# Substitutions in an antibody against a Halobacillus IDEAL domain protein

A lone tryptophan, carried on a β-strand, marked the site studied on this IDEAL domain-containing protein from Halobacillus. The binder was an antibody Fv. All structures and binding changes came from computer prediction, with nothing measured at the bench.

Target: MQECLFVVKSFTYEKGSRECSCHQTIRFEKGDRLHIVQNPYAVANRGWYVLVRRNEEGAFPMSARFVQDLYDKRAVYTKMDVQLALNYYTYKINQALESKDEQSFRTHAGLHARFSGYLEDRLVKGV

Starting antibody: VH: EVQLVQSGAEVKKPGSSVKVSCKASGYTSIFNFTSWVRQAPGQGLEWMGEIITMFDDTYYAQKFQGRVTITADESTSTAYMELSSLRSEDTAVYYCARGEFSQGGVPIYWGQGTLVTVSS VL: NFMLTQPHSVSESPGKTVTISCTRSSGSIGSHYVQWYQQRPGSAPTTVIYRNSNRPSGVPDRFSGSIDSSSNSASLTISGLKTEDEADYYCQSSGSNGDVKVFGGGTKLTVL

The predicted pose of the binder on its target:
């Protein structure tokens, strides 16, 4: 089973040393998926790493601490986090309808649509 | 701060099984593992096994292979250790210990222990 | 498989320094990280040293860990001994693949 994190705030990751010709800046955008391919592994003198994929691209190592920091600052969500957010927005939408609160309805309906969009399957384009 | 709370003490008959739980609370870590360690009365610490929770990879001490099963439930932040075919020699305090790969990858949080008594 | 051998007991006076040894029976002590745990009577263990020489937050700097490749051993050194340091101490390391963990037999520290 492969763990998938959903990008809700854009970020960049610096792959390799800035002085190395192999250096690469990888940008993750809102709606991207960050796949965790396997359990963390130790790298001598650098700490723990995970092998990750941006969407369906090739795998590369990312610091486990970096991924955890993204999670802690809410830049990425687990599938459970997205589902819990959707449940909460549905509740707020229903509450707004009962009280006829147009502003609350618009706010939470927009958030619900955005978070629903994160779960959409993006594997087949243009069908 | 992470706190590990284990299930209560148990008294078991030889040949039965026991399942001890270990619930983590405090903050969320996505890269974690739980180790299980026991201590018979008057004896030292003995490693039983561990689970790395994201992909449910388990490792067991050879002594317990075939009798121990370690599992985890991510939705409740709870790890479990089940020991089957109990003998009087399995009387011990059972500890869970949790490590986080973002913070060094070694156990630094310990549960309070669960006494399991096996008596005929 | 391998064993970690510790002295059964050590004792020393308050304010002094004690060293607890941990000798590995096979394989190199330097090839796999060593952890040290403290267990006060009636309590769960706590981690005092990890990865040979690092202290978790909250552990006083008078606790230190080291590796000696020539004797194939690790050491826990406690300086400025206090009565609250009276406890059992266990070393722990891993097998060649890193997937099997082994504890030492434990050392009872008495502070007199």
């Amino acid at each position: 089973m492969q763990e998938c994190l959903f990008v809700v705030k854009s970020f960049t990751y610096e792959k390799g040393s800035r002085e190395c010709s192999c250096h690469q800046t990888i940008r993750f955008e809102k709606g991207d998926r960050l796949h965790i391919v396997q359990n963390p592994y130790a790298v001598a003198n650098r700490g723990w790493y995970v092998l990750v994929r941006r969407n369906e691209e090739g795998a590369f190592p990312m610091s486990a601490r970096f991924v955890q920091d993204l999670y802690d600052k809410r830049a990425v969500y687990t599938k459970m986090d997205v589902q819990l957010a959707l449940n909460y927005y549905t509740y707020k939408i229903n509450q707004a309808l009962e009280s006829k609160d147009e502003q609350s309805f618009r706010t939470h309906a927009g958030l619900h649509a955005r978070f629903s969009g994160y779960l959409e399957d993006r594997l087949v384009k243009g069908v | 701060e992470v706190q590990l709370v284990q299930s209560g003490a148990e008294v078991k008959k030889p040949g039965s099984s026991v399942k001890v739980s270990c619930k983590a609370s405090g903050y969320t870590s996505i890269f974690n593992f739980t180790s299980w360690v026991r201590q018979a009365p008057g004896q030292g610490l003995e490693w039983m096994g561990e689970i790395i929770t994201m992909f449910d990879d388990t490792y067991y001490a050879q002594k317990f292979q075939g009798r121990v099963t370690i599992t985890a439930d991510e939705s409740t932040s709870t790890a479990y250790m089940e020991l089957s075919s109990l003998r009087s020699e399995d009387t011990a305090v059972y500890y869970c210990a949790r490590g986080e790969f973002s913070q060094g990858g070694v156990p630094i949080y310990w549960g309070q222990g669960t006494l399991v008594t096996v008596s005929s | 498989n391998f064993m970690l051998t510790q002295p059964h007991s050590v004792s020393e006076s308050p304010g002094k320094t004690v060293t607890i040894s941990c000798t590995r029976s096979s394989g190199s002590i330097g090839s796999h990280y060593v952890q040290w745990y403290q267990q006060r009577p009636g309590s769960a263990p706590t981690t005092v040293i990890y990865r040979n020489s690092n202290r978790p937050s909250g552990v006083p700097d008078r606790f230190s860990g080291s590796i000696d490749s020539s004797s194939n051993s690790a050491s826990l050194t406690i300086s400025g001994l206090k009565t609250e340091d009276e406890a059992d101490y266990y070393c722990q390391s891993s097998g060649s693949n890193g997937d099997v963990k082994v504890f030492g037999g434990g050392t009872k520290l008495t502070v007199l």

H: and L: denote the heavy and light chains, each numbered sequentially, and unprefixed residues belong to the target.

In the starting model, CDR-H1 lay against the helical residues Gln68 and Tyr71, while CDR-H2 covered the stretch from Ile36 to Asn39. CDR-H3 met the tryptophan, Trp48. Each mutant was built from and compared with the baseline, the best design up to that point.

## H:T28I/H:S102N

Predicted affinity fell sharply with H:T28I/H:S102N. H:Thr28 had rested on Tyr71 and made a backbone hydrogen bond with Gln68, while H:Ser102 in CDR-H3 lay against Arg65 and Gln68. The larger asparagine may have crowded the helix, but the mutant could not be placed reliably, leaving its contacts unknown.

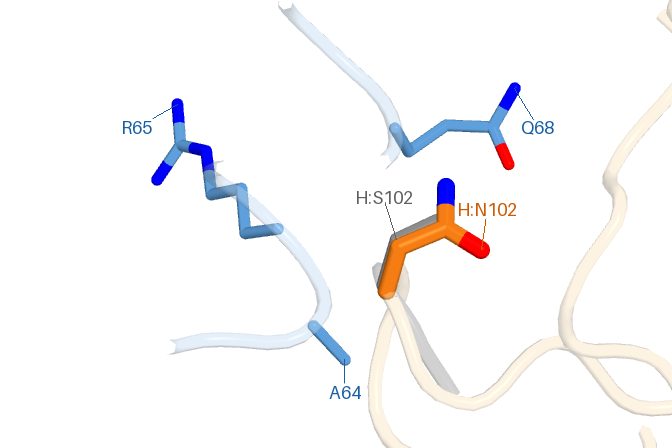
H:S102N beside Ala64, Arg65 and Gln68, with the old side chain gray, the new one orange and target residues blue. Here and below, any dashes link polar atoms that lie close in one sampled model; the text goes by what most predictions agree on, which may be fewer bonds.

## H:T28H/H:D57Q

H:T28H/H:D57Q increased predicted affinity and became the baseline. H:His28 kept the backbone bond with Gln68 but lost the packing on Tyr71. In CDR-H2, H:Asp57 had hydrogen-bonded to Asn39, which the neutral glutamine only grazed. These reduced contacts did not explain the gain.

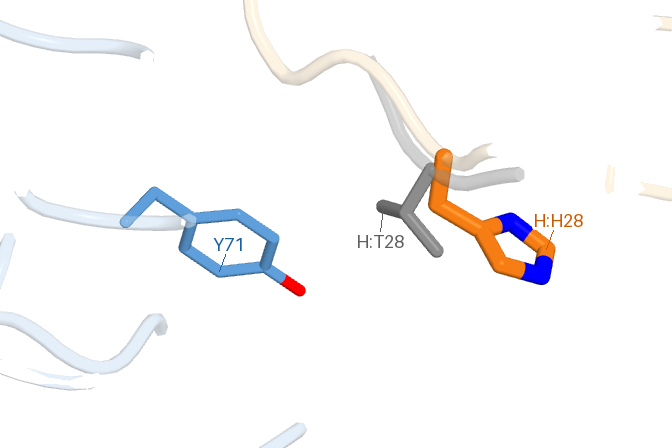
H:T28H shown with Tyr71.

## H:F101L/H:G105I

A large decrease in predicted affinity followed H:F101L/H:G105I. In CDR-H3, H:Phe101 had pressed against Pro40 and Trp48, and H:Gly105 had brushed Trp48. No dependable complex emerged. Aromatic faces suit proline and tryptophan rings, so losing one was a plausible cost, as was stiffening the loop by replacing glycine.

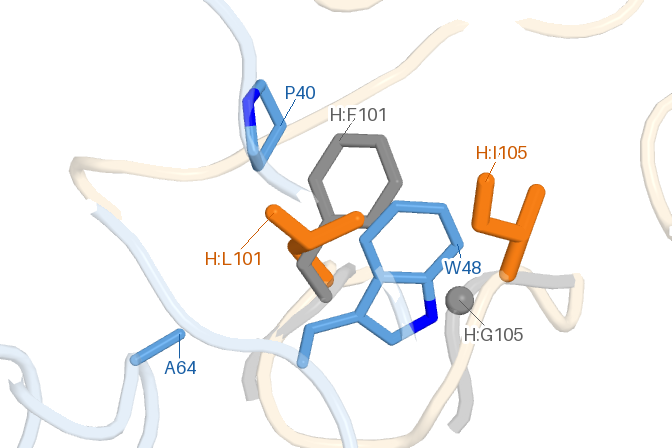
H:F101L/H:G105I near Pro40, Trp48 and Ala64.

## H:I30T/H:G104Y

With H:I30T/H:G104Y, predicted affinity dropped steeply. H:Ile30 in CDR-H1 had packed against Tyr71 and made a backbone hydrogen bond with Gln68, while H:Gly104 made one with Trp48. The mutant docked differently: H:Thr30 just reached Cys22, and H:Tyr104 lay against Gln38 and Tyr41, with a backbone bond to the latter. Either the more polar threonine or the bulky tyrosine could have disfavored the original arrangement.

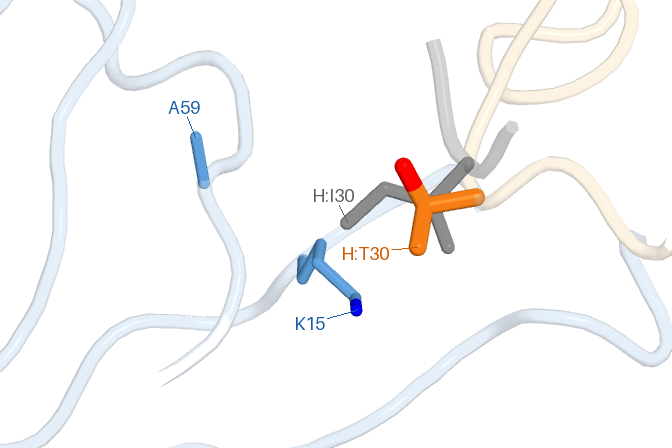
H:I30T with Lys15 and Ala59, the old binder superimposed on the new pose.

## H:F31W/H:M54R

H:F31W/H:M54R left predicted affinity essentially unchanged, and the baseline stayed. H:Phe31 had occupied a hydrophobic patch formed by Ile36, Pro40, Val50, Ala64 and Val67. Tryptophan retained all but Pro40 and added a backbone bond with Gln68. In CDR-H2, arginine exchanged methionine's packing on Glu3 and Ile36 for a salt bridge with Glu3.

The antibody also shifted. H:Ser29 gained contacts with Gln68 and Asp72, and H:Phe33 with Trp48, but H:Tyr27 and H:His28 lost their hydrogen bonds with Gln68. Gains and losses apparently cancelled.

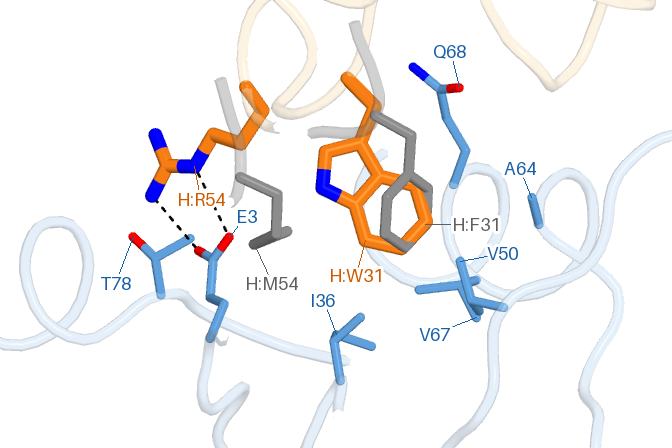
H:F31W/H:M54R among Glu3, Ile36, Val50, Ala64, Val67 and Gln68.

## H:F55L/H:P107L

Predicted affinity was far lower for H:F55L/H:P107L. H:Phe55 in CDR-H2 had spread across Glu3, Ile36, Val37, Gln38 and Asn39, a surface leucine probably covered less well. H:Pro107 had no persistent target contact but may have shaped CDR-H3. The mutant's position was too uncertain to check either idea.

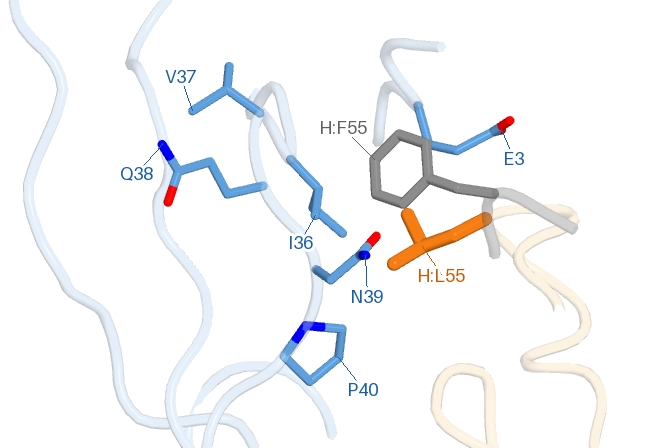
H:F55L alongside Glu3 and the segment from Ile36 to Pro40.

## H:F31G/H:G104V

H:F31G/H:G104V greatly decreased predicted affinity and gave no trustworthy docking. Glycine left no side chain to fill the hydrophobic patch around Val50. Valine, meanwhile, may have restricted the backbone geometry that let H:Gly104 bond with Trp48.

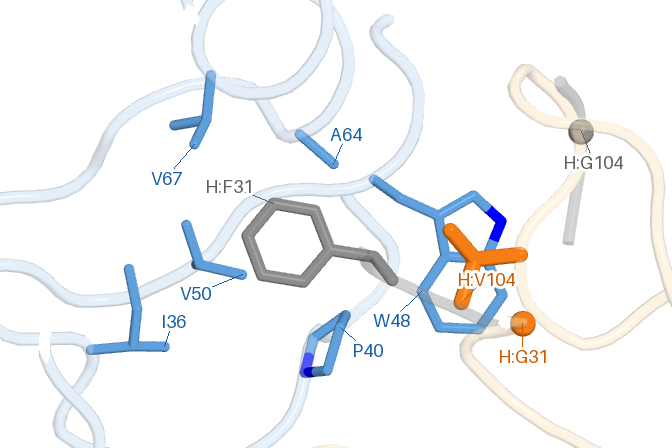
H:F31G/H:G104V overlaid on the earlier pose, with Ile36, Pro40, Trp48, Val50, Ala64 and Val67.

## H:G105F/L:Y33S

The mutant H:G105F/L:Y33S suffered a large loss of predicted affinity. H:Gly105 had only skimmed Trp48, as L:Tyr33 in CDR-L1 had Asn45, and the new contacts could not be assigned. Such light contacts did not account for the loss, although altered loop shape was a possibility.

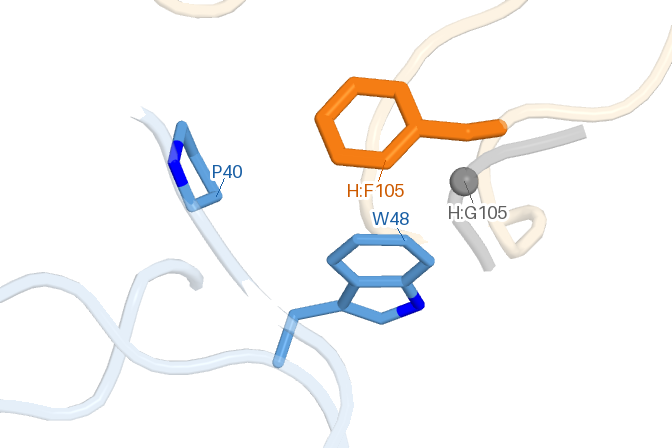
H:G105F next to Pro40 and Trp48.

## H:I52D/H:F101L

Predicted affinity plunged with H:I52D/H:F101L, and the binding geometry was unresolved. H:Ile52 in CDR-H2 had leaned on Asn39, where aspartate would introduce a charge that is costly to shield from water. Leucine again removed the ring facing Pro40 and Trp48, so either substitution could have been responsible.

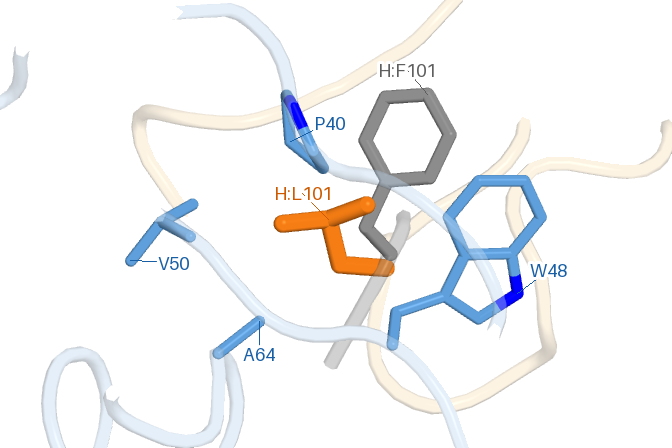
H:F101L placed on the earlier pose, near Pro40, Trp48, Val50 and Ala64.

## H:F55L/H:Q103L

Combining H:F55L/H:Q103L brought a steep decline in predicted affinity, with no credible placement. H:Gln103 in CDR-H3 had made no lasting target contact. Suspicion therefore fell on losing the broad H:Phe55 contact from Ile36 to Asn39, although H:F55L was never tested alone.

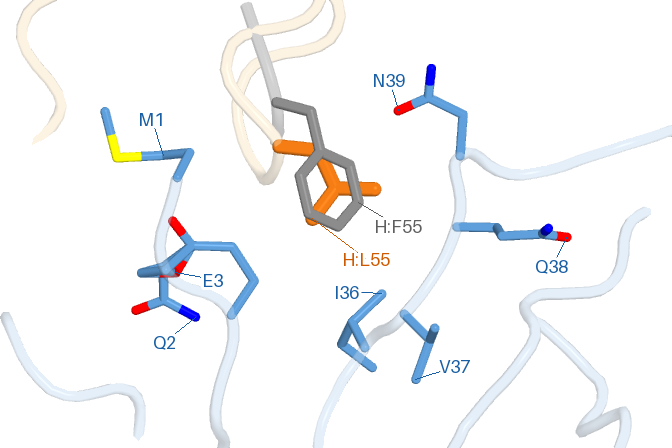
H:F55L with Met1 to Glu3 and Ile36 to Asn39.

## H:F55Y/H:G105Y

For H:F55Y/H:G105Y, predicted affinity decreased severely, and the complex was poorly defined. H:Tyr55 preserved the ring that had covered Ile36 to Asn39, but added a hydroxyl needing room and a polar partner. Alternatively, that ring was acceptable and the damage came from replacing glycine beside Trp48.

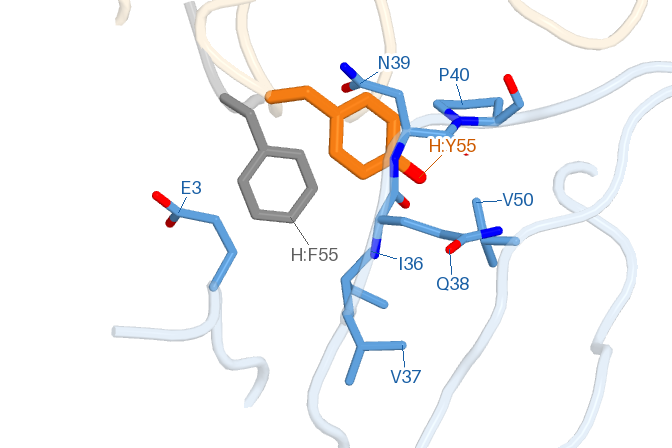
H:F55Y superimposed on the earlier pose, with Glu3, Ile36 to Pro40, and Val50.

## H:F31I/H:S102E

H:F31I/H:S102E lowered predicted affinity by a wide margin, leaving no reliable view of the interface. Isoleucine was hydrophobic but probably lacked phenylalanine's reach across the Val50 patch. H:Ser102 had made a backbone bond with Arg65 and packed against Gln68. Glutamate could in principle pair with that arginine, but may have been too long to fit.

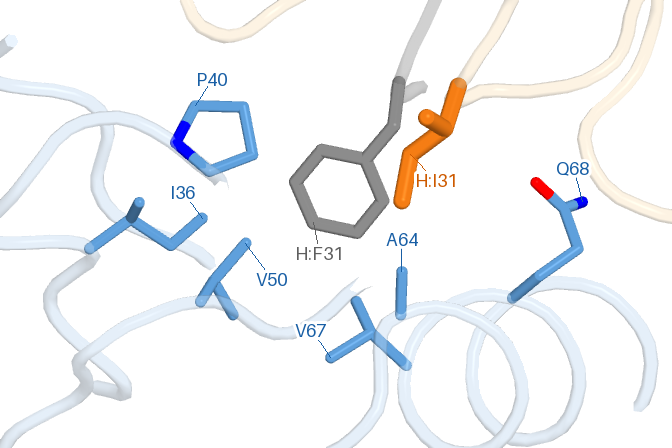
H:F31I amid Ile36, Pro40, Val50, Ala64, Val67 and Gln68.

## H:H28Y/H:F101Y

Predicted affinity rose with H:H28Y/H:F101Y, and both substitutions entered the baseline. H:Tyr28 kept the backbone bond with Gln68 and restored the packing on Tyr71 that histidine had lacked. H:Tyr101 met Pro40 and Trp48 as phenylalanine had. The contact between tyrosines offered a reasonable explanation, but the individual contributions were not separated.

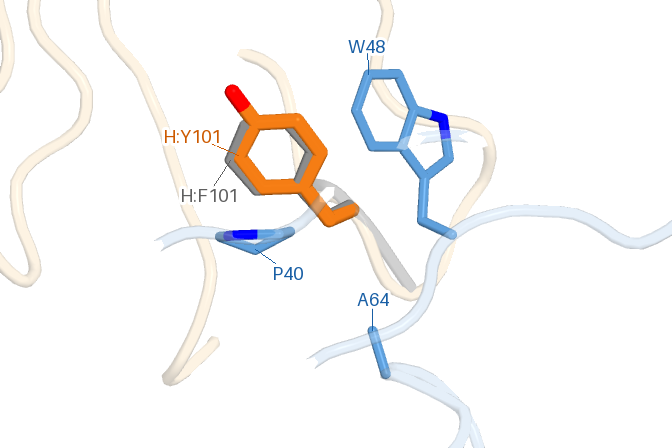
H:F101Y beside Pro40, Trp48 and Ala64.

## H:F55V/H:Y101L

Against the new baseline, H:F55V/H:Y101L decreased predicted affinity. H:Val55 touched Met1 and Pro40 in place of phenylalanine's broad footprint. H:Leu101 still reached Pro40 and Trp48, so those contacts did not strictly require a ring. Elsewhere, H:Ile52 gained packing on Trp48 and H:Gln57 on Asn39, but H:Tyr27 lost its packing on Gln68 and Asp72, and H:Tyr28 its bond with Gln68. The smaller side chains may have let the antibody settle at the expense of CDR-H1.

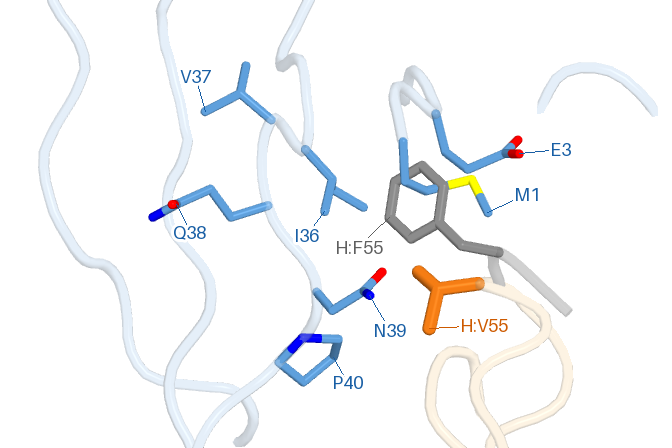
H:F55V with Met1, Glu3 and Ile36 to Pro40.

## H:I30T/H:G105L

A sharp fall in predicted affinity accompanied H:I30T/H:G105L, which could not be docked with confidence. H:Ile30 had packed against Leu5 and Tyr71 while bonding with Gln68 through the backbone. Threonine offered less nonpolar surface, and leucine added bulk where H:Gly105 had grazed Trp48. Both may have contributed.

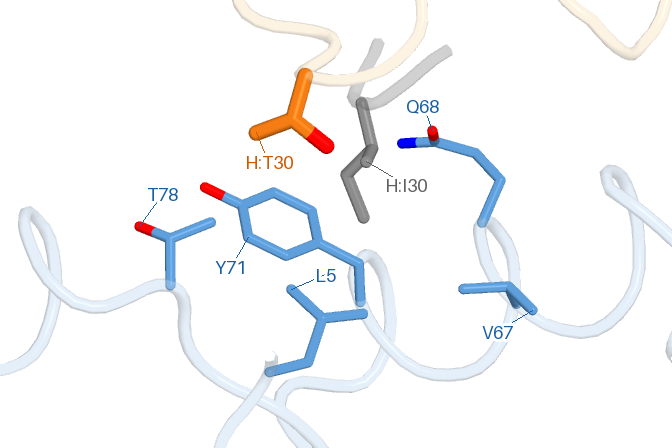
H:I30T overlaid on the earlier pose, with Leu5, Val67, Gln68, Tyr71 and Thr78.

## The resulting antibody

The best design carried H:T28Y/H:D57Q/H:F101Y relative to the starting antibody, and its predicted affinity was far higher. Its interface was modelled with confidence.

Final antibody: VH: EVQLVQSGAEVKKPGSSVKVSCKASGYYSIFNFTSWVRQAPGQGLEWMGEIITMFDQTYYAQKFQGRVTITADESTSTAYMELSSLRSEDTAVYYCARGEYSQGGVPIYWGQGTLVTVSS VL: NFMLTQPHSVSESPGKTVTISCTRSSGSIGSHYVQWYQQRPGSAPTTVIYRNSNRPSGVPDRFSGSIDSSSNSASLTISGLKTEDEADYYCQSSGSNGDVKVFGGGTKLTVL

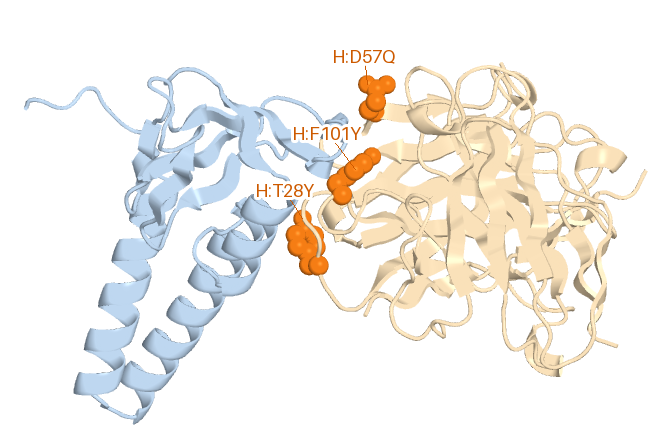
The whole final complex, with the target pale blue, the binder pale orange and side chains differing from the start as orange spheres.

## What this target wanted from a binder

Because substitutions came in pairs, the preferences at individual positions remained inferences. The predictions favored a large aromatic at H:31 for the patch around Val50, with phenylalanine retained and tryptophan tolerated alongside H:M54R. They also favored phenylalanine at H:55 across Ile36 to Asn39, nonpolar H:Ile52 against Asn39, and tyrosine or phenylalanine at H:101 facing Pro40 and Trp48.

Along the helix, the preferred design hydrogen-bonded to Gln68 through H:Tyr27 to H:Ile30, with aromatic H:Tyr28 and hydrophobic H:Ile30 covering Tyr71. Small residues suited the middle of CDR-H3: serine at H:102 beside Arg65, and glycines at H:104 and H:105 beside Trp48. The hydrogen bond from H:Asp57 appeared dispensable.

The changes to avoid, by these predictions, were replacing the central aromatic rings with smaller side chains, making H:30 polar or H:52 charged, and adding bulk at H:102, H:104 or H:105.